Student: What chemical problem does this site on the cyanobacterial protein Sll1307 pose?

Tutor: Its helices and loops mix oily side chains with polar groups. A binder has to fit that uneven surface and compensate for any hydrogen bonds to water that it displaces. The structures here are computed, and every effect on binding comes from a calculated assessment of the interface rather than an experiment.

Student: The target sequence is: MLKFTFTPLLTTIALTGLALPALALEETPVLPAEIAIKAAQSAIAACRQEGYGVTATVVNPEGNVLVVIRSDGALVHTVQTSFNKAYSAVTLATNHNLDRTSGILASMQAKGAQGVGTWPMPADPLTGITLFPGGVTLISQGKVVGGLGVSGTPIGMVDEGCAIKGRDAVLPDLR

The starting minibinder, 65 residues long, is: MKIDESFKLIASAFFATKKDKDGNLYDVKDAIYRHKKTGELYLAAVEEYENGTIKVVPGTNLIKI

Computed backbone of the complex, before any changes:
Amino acid sequence: MLKFTFTPLLTTIALTGLALPALALEETPVLPAEIAIKAAQSAIAACRQEGYGVTATVVNPEGNVLVVIRSDGALVHTVQTSFNKAYSAVTLATNHNLDRTSGILASMQAKGAQGVGTWPMPADPLTGITLFPGGVTLISQGKVVGGLGVSGTPIGMVDEGCAIKGRDAVLPDLR
Amino acid sequence: MKIDESFKLIASAFFATKKDKDGNLYDVKDAIYRHKKTGELYLAAVEEYENGTIKVVPGTNLIKI
Repeated sequence: MLKFTFTPLLTTIALTGLALPALALEETPVLPAEIAIKAAQSAIAACRQEGYGVTATVVNPEGNVLVVIRSDGALVHTVQTSFNKAYSAVTLATNHNLDRTSGILASMQAKGAQGVGTWPMPADPLTGITLFPGGVTLISQGKVVGGLGVSGTPIGMVDEGCAIKGRDAVLPDLR
Repeated sequence: MKIDESFKLIASAFFATKKDKDGNLYDVKDAIYRHKKTGELYLAAVEEYENGTIKVVPGTNLIKI
């Protein structure tokens, strides 16, 4: 009597087919209002040490306002100009792979040679667009989570220096 | 450095209107200039008078950006 022993061969089918990349929405951390306030207040404090009253505005990545602080001595139009710097940081500067507004014009000139001032200007000003220094990005986990704009000194590079110090004050909170 | 015909005005942004010691009004502006020969960009704080006179704010310089 021959006993046939059937050993079931477990064939592990490795499906090595073309793996389609997973279609997933990009996730961005949400900037809490408390961190936005701290960044704005720290930028204001930095500019006060320079002898200036400024407005600091923080926006989210879509350019929506999170906080506006107009400090004592800041002229009222700096509410709009600080917003423009924050908005341009998360839009124009980010689109040029920059973390600040001071590099935007140089980047445009390097890429197109057409430059601002060689093209027809639009009939209406673009809301929130500025080419002046004074805006910086706020970055968490390699992603832009906001923009900080400072306005109220006569020199946009001083405004931007204050914005950098405001950003630096919240770097531990953004990690 | 002085702002002269070697520079093209690209953009300006109003900061404030001020009055000099003679009572003349002038605007303080942040301005971006391009040097016509090199293409280099400069930031300047300027005083602009009603007669069109433009001066760099005393004690400041053009800043290459």

The first step is L43P in the binder. Is this variant predicted to retain less affinity than its parent, the best design so far?

Tutor: Yes, it is predicted to retain less, so L43 stays. Neither design can be placed reliably on the target, so contacts offer no explanation. Position 43 lies in the third strand, which proline may disturb because it restricts the backbone and lacks an amide hydrogen.

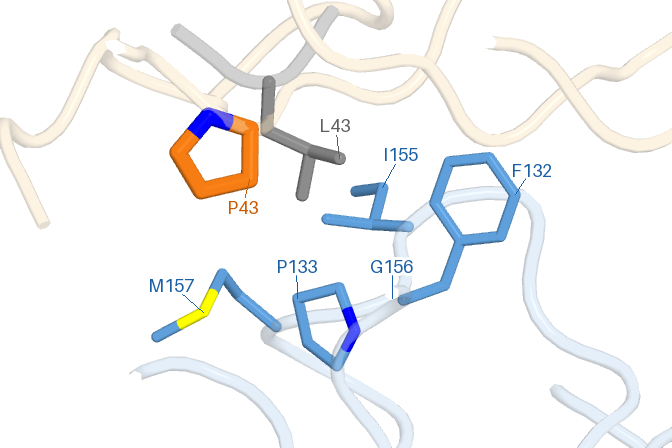
Binder mutation L43P near target F132, P133 and M157, with the old side chain gray, the new one orange and target residues blue. Here and below, any dashes link polar atoms that lie close in one sampled model; only those that persist from model to model count as bonds in the text.

Student: Is predicted binding lower or higher after I10V?

Tutor: Neither; it is essentially the same, and I10 stays. Valine shortens this first-strand side chain by one carbon, and the binder still has no dependable position on the target.

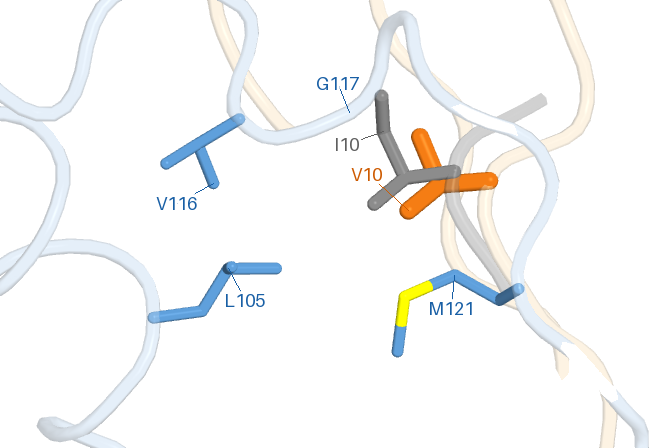
Binder mutation I10V with target L105, V116 and M121.

Student: After D30E, is the binder expected to attach better?

Tutor: Yes, it is expected to attach better, and this becomes the parent. A credible complex now emerges, in which E30, on the second strand, rests against target F132 and hydrogen-bonds to the backbone of target G156. The charge is unchanged, so the longer reach is the likely benefit.

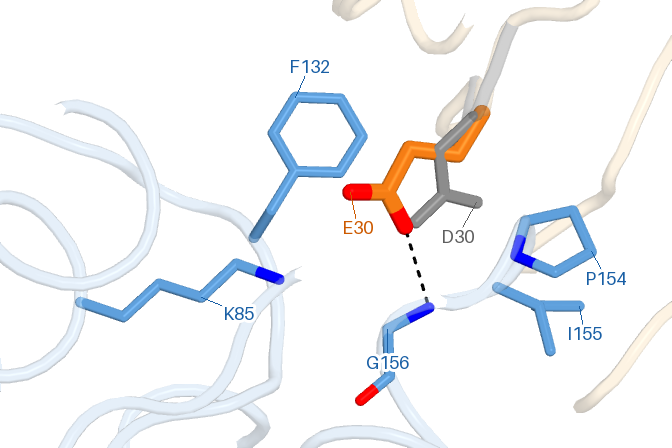
Binder mutation D30E with target F132, I155 and G156.

Student: Would you keep S12W/L43V/A45I or drop it?

Tutor: Drop it; predicted binding suffers. In the parent, S12 on the first strand only grazes target F132. On the third strand, L43 lies against target F132, P133, G156 and M157, while A45 meets target P154 and I155. The variant has no reliable placement. Added bulk or altered branching could spoil the fit, but no single mutation can be blamed.

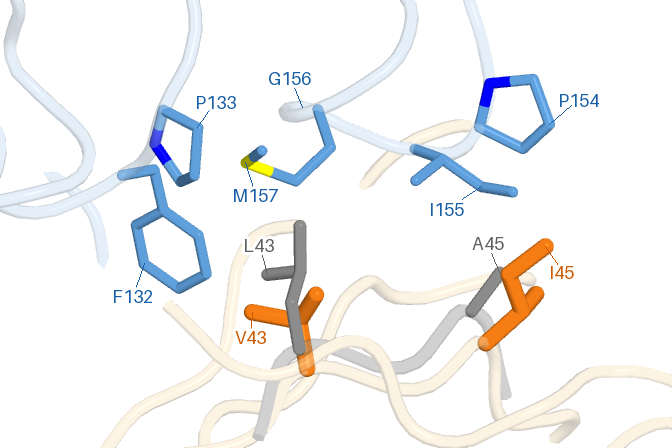
Binder mutations L43V/A45I with target F132, P154, I155 and M157.

Student: Does L43D leave less modelled affinity than the parent has?

Tutor: No, it gives far more in the model, and it is carried forward. Aspartate gives up leucine's contacts with target F132 and P133, sits against I155 and M157, and hydrogen-bonds to the backbone of G156 and M157. Binder I65 also gains contact with target S102. G156 and M157 lie where a target loop turns into a helix, and such places often expose backbone NH groups. A short carboxylate probably satisfies them, as leucine cannot.

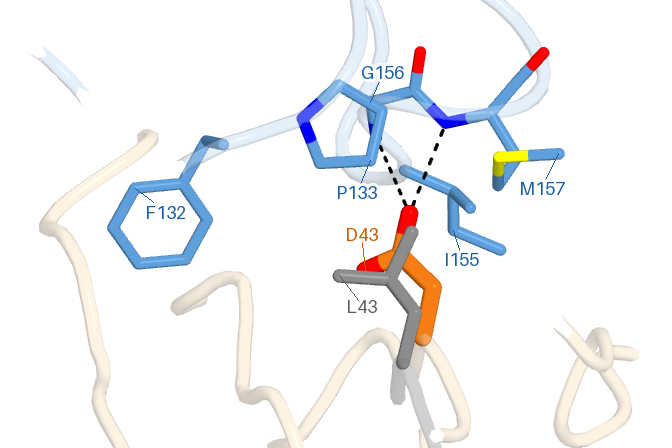
Binder mutation L43D with target I155, G156 and M157.

Student: Does A13Q make computed binding lower or higher?

Tutor: Neither, so A13 stays. Both side chains touch target F132 from the first strand, and the longer glutamine finds no further partner. The variant also has binder E30 near the like-charged target D159, with no evident net cost.

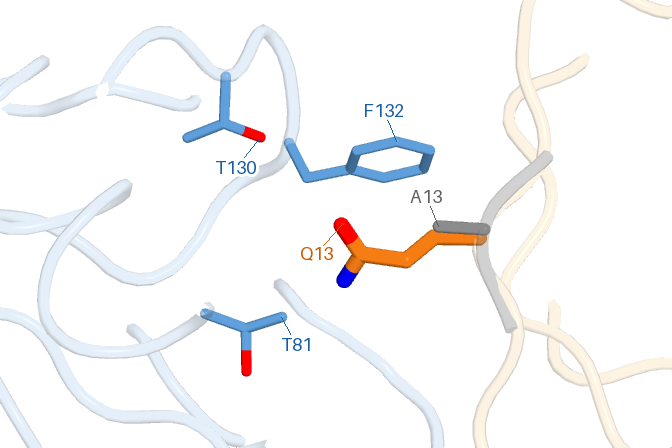
Binder mutation A13Q with target T81, T130 and F132.

Student: With I32V, does the modelled binder attach better than before?

Tutor: No, it is predicted to attach far less well, and I32 stays. From the second strand, isoleucine spans target L105 and F132, whereas valine reaches only F132. Losing a single carbon probably leaves a gap in this hydrophobic patch.

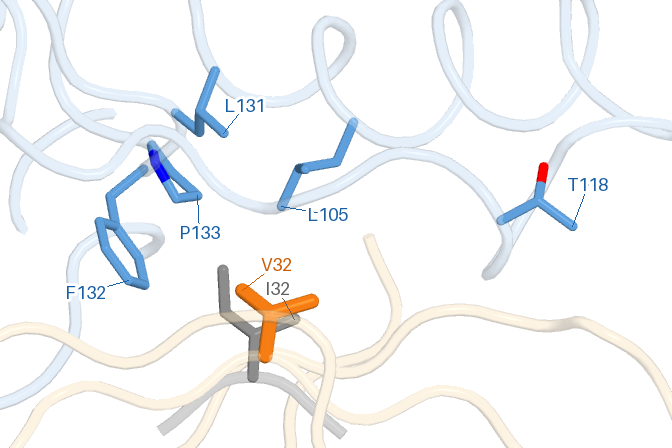
Binder mutation I32V with target L105 and F132.

Student: Should A11L be kept or dropped?

Tutor: Keep it; predicted binding improves, making this the parent. Alanine on the first strand touches only target F132, while leucine also reaches L131. Covering more oily surface, and so shielding it from water, plausibly explains the gain.

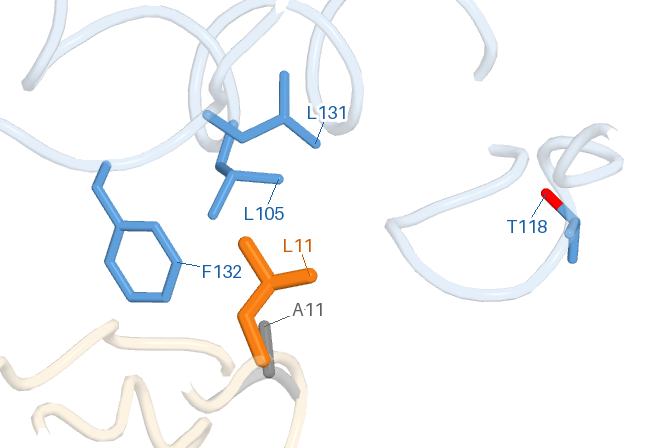
Binder mutation A11L with target L131 and F132.

Student: Is E30M expected to retain less affinity than that parent?

Tutor: No, about the same is expected, and E30 stays. Glutamate contacts target F132 and I155 and bonds to the G156 backbone. Methionine loses that bond and lies against F132 and P154, while binder I10 picks up target L105. Since both side chains are longer than the original aspartate, reach and packing may matter more here than charge.

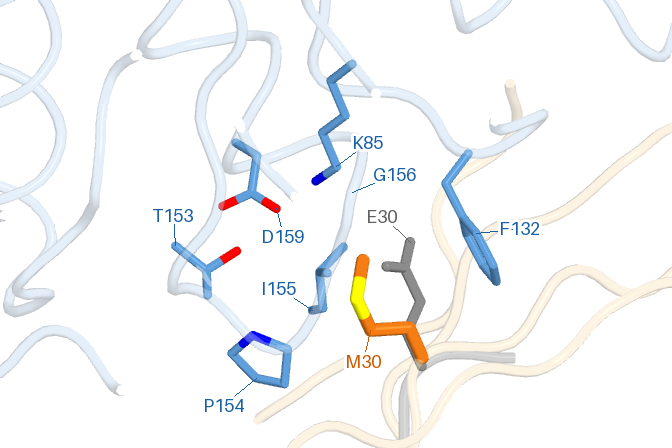
Binder mutation E30M with target F132, P154, I155 and G156.

Student: Is modelled binding lower or higher with I32W?

Tutor: Far lower, so the parent stands. Tryptophan keeps isoleucine's contacts with target L105 and F132 and adds L131 and P133. However, binder L11 loses target L131, and binder L41 loses target L105 and A106. The large ring seems to prop its neighbours away from the surface, so a residue can touch more while the interface as a whole fits worse.

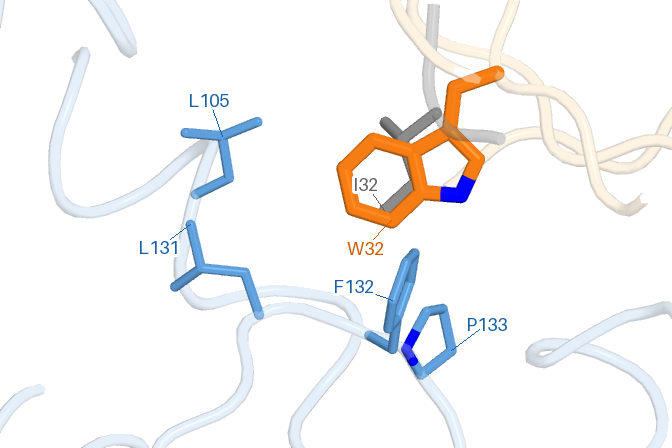
Binder mutation I32W with target L105, L131, F132 and P133.

Student: Does K64E improve predicted attachment?

Tutor: No, it is about as before, and K64 stays. Either side chain at this loop position only brushes target M157, which may be why reversing the charge matters so little. Binder I10 gains contact with target L105 without a clear benefit.

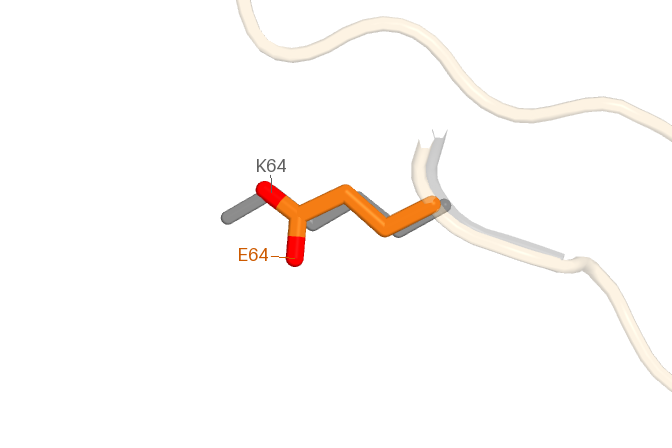
Binder mutation K64E, with no target residue near enough to draw.

Student: Would you keep or drop D43V?

Tutor: Drop it; computed binding suffers greatly. Valine still touches target M157, but loses I155 and the hydrogen bonds to the G156 and M157 backbone. Binder I65 also parts from target S102. Valine is near aspartate in size but cannot accept hydrogen bonds through its side chain, which suggests that being small is not enough here.

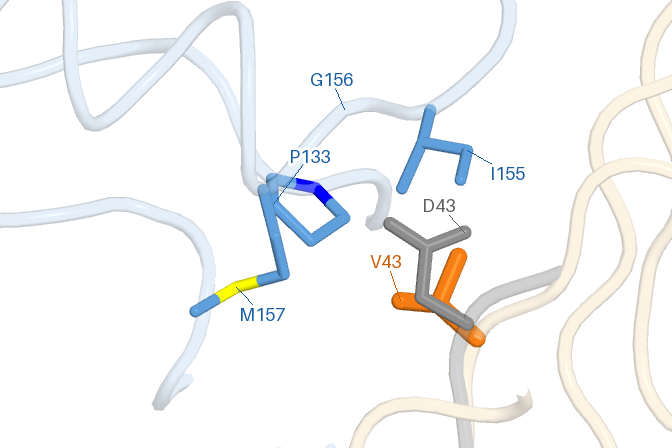
Binder mutation D43V with target I155, G156 and M157.

Student: Does R34T retain less predicted affinity than the parent?

Tutor: No, it retains about the same, and the parent is unchanged. Arginine on the second strand hydrogen-bonds to target Q109, whereas threonine has no consistent partner. That bond appears to add little, perhaps because water serves these polar groups nearly as well.

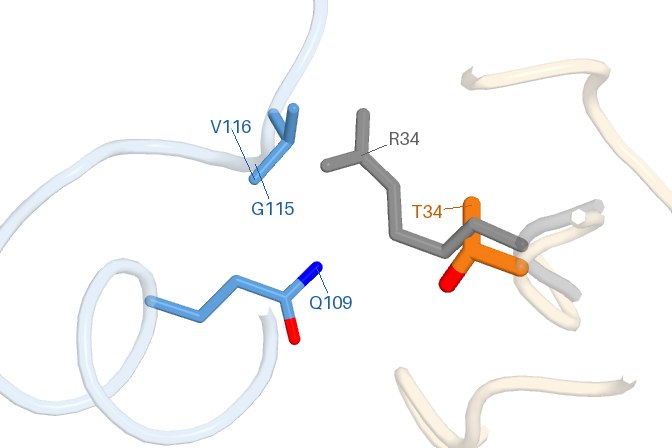
Binder mutation R34T with target Q109, G115 and V116.

Student: After A16I, is binding expected to be lower or higher?

Tutor: Essentially the same in the model, so the mutation is not adopted. Alanine on the first strand hardly reaches target L75. Isoleucine settles against it, as does binder F15, but these added contacts bring no clear advantage.

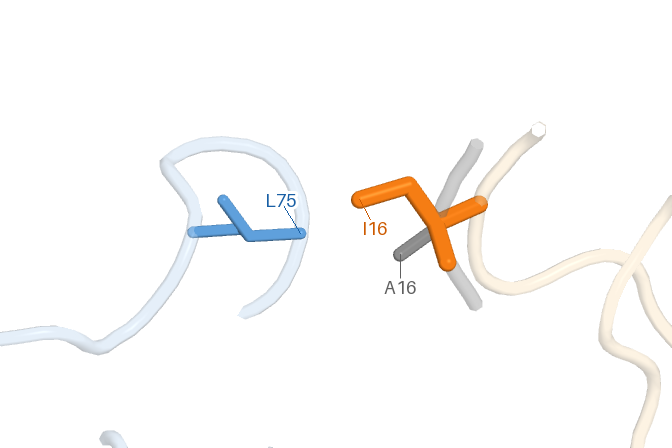
Binder mutation A16I with target L75.

Student: Is the binder predicted to attach better after I32R?

Tutor: No, far less well, and I32 stays. Where isoleucine fits against target L105 and F132, arginine leaves the binder without a trustworthy placement. Burying a long, charged side chain among oily ones is probably costly. Together with valine and tryptophan, this points to a need for both the chemistry and the size of isoleucine.

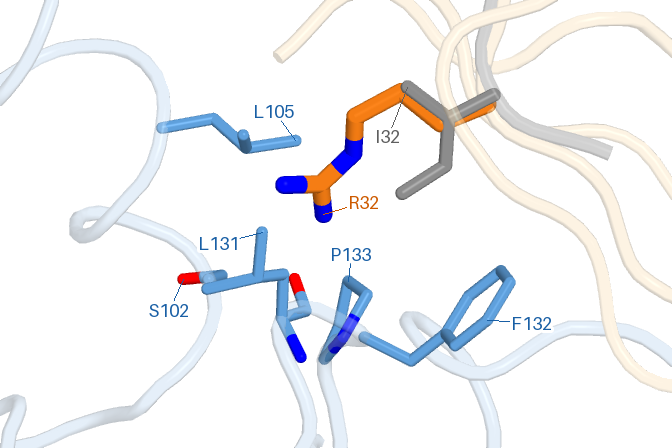
Binder mutation I32R, laid onto the earlier design's pose, with target L105, L131 and F132.

Student: Is D43H one to keep or drop?

Tutor: Drop it; predicted binding falls sharply. Histidine touches target P133 as well as I155 and M157, but the backbone hydrogen bonds disappear. Binder E30 also loses target I155, and binder I65 loses target S102. A polar ring apparently cannot reproduce the charge and geometry of aspartate.

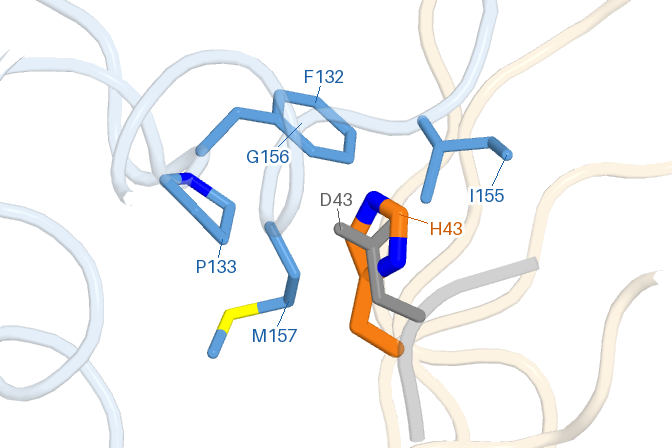
Binder mutation D43H with target P133, I155, G156 and M157.

Student: Does A16M/K29S/R34Q hold less computed affinity than the parent?

Tutor: No, it is computed to hold more, and all three mutations are carried forward. M16, like alanine, only skims target L75. On the second strand, S29 gives up lysine's faint contact with target P154, and Q34 preserves the hydrogen bond to target Q109. Elsewhere, binder I10 gains target L105 and binder D43 gains target P133, while binder F15 loses target G152 and T153. The binder may sit a little differently, but the contacts do not clearly explain the gain or single out a mutation.

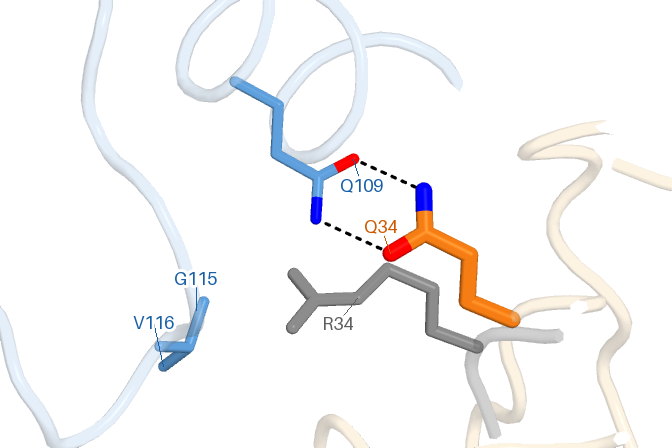
Binder mutation R34Q with target Q109, G115 and V116.

Student: Is predicted binding lower or higher after I65Q?

Tutor: Lower, so I65 stays. At the end of the binder's terminal loop, isoleucine lies against target S102 and M157. Glutamine keeps M157 but trades S102 for P133. New contacts from binder F15 to target L75 and binder T60 to target P154 do not make up the difference. An oily side chain probably suits the surface beside M157 better than an amide.

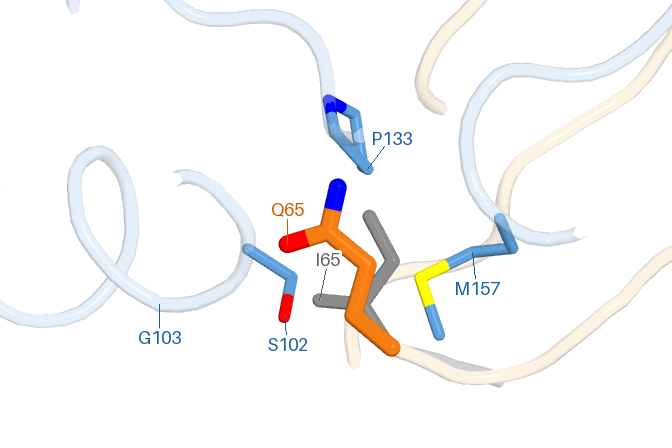
Binder mutation I65Q with target S102, P133 and M157.

Student: With Y26F, is the binder expected to attach better?

Tutor: No, about as before, and Y26 stays. Neither ring makes lasting contact with the target from this second-strand position, so removing the hydroxyl presumably changes little at the interface.

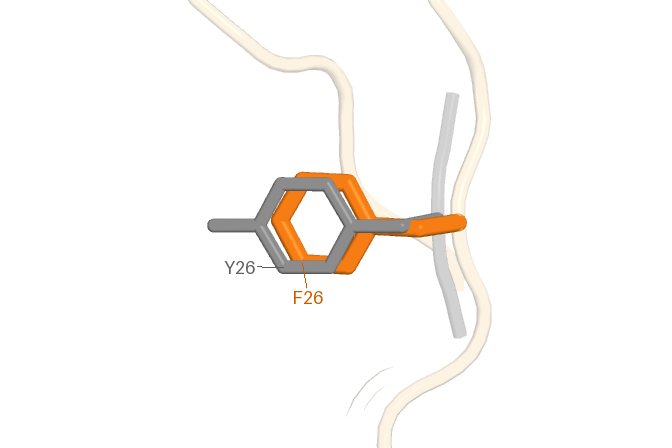
Binder mutation Y26F, with no target residue near enough to draw.

Student: Which design is best overall?

Tutor: The one carrying A11L/A16M/K29S/D30E/R34Q/L43D. It is predicted to bind far better than the start, with a confidently modelled interface. Its sequence is: MKIDESFKLILSAFFMTKKDKDGNLYDVSEAIYQHKKTGELYDAAVEEYENGTIKVVPGTNLIKI

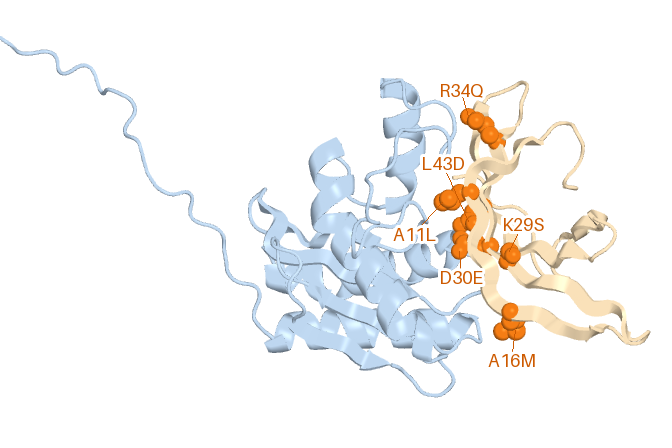
The whole final complex, with the target pale blue, the binder pale orange and side chains that differ from the start as orange spheres.

Student: What does this target want from a binder?

Tutor: The predictions favor a closely fitted hydrophobic face beside a precise polar anchor. The anchor is binder D43, whose short carboxylate meets the backbone of target G156 and M157. The face centres on binder I32, spanning target L105 and F132, with L11 extending to target L131. Binder position 30 appears to need length, with glutamate and methionine serving about equally, and position 65 favors isoleucine over glutamine. Binder I10, A13, L41, A45 and I63 supply surrounding nonpolar contacts, though their individual importance is less certain.

The predictions argue against shrinking, greatly enlarging or charging the side chain at 32, and against replacing the aspartate at 43 with an oily residue or histidine. They respond little to the single mutations tried at 13, 16, 26, 34 and 64. Above all, they favor preserving the anchor and the snug packing beside it over adding contacts for their own sake.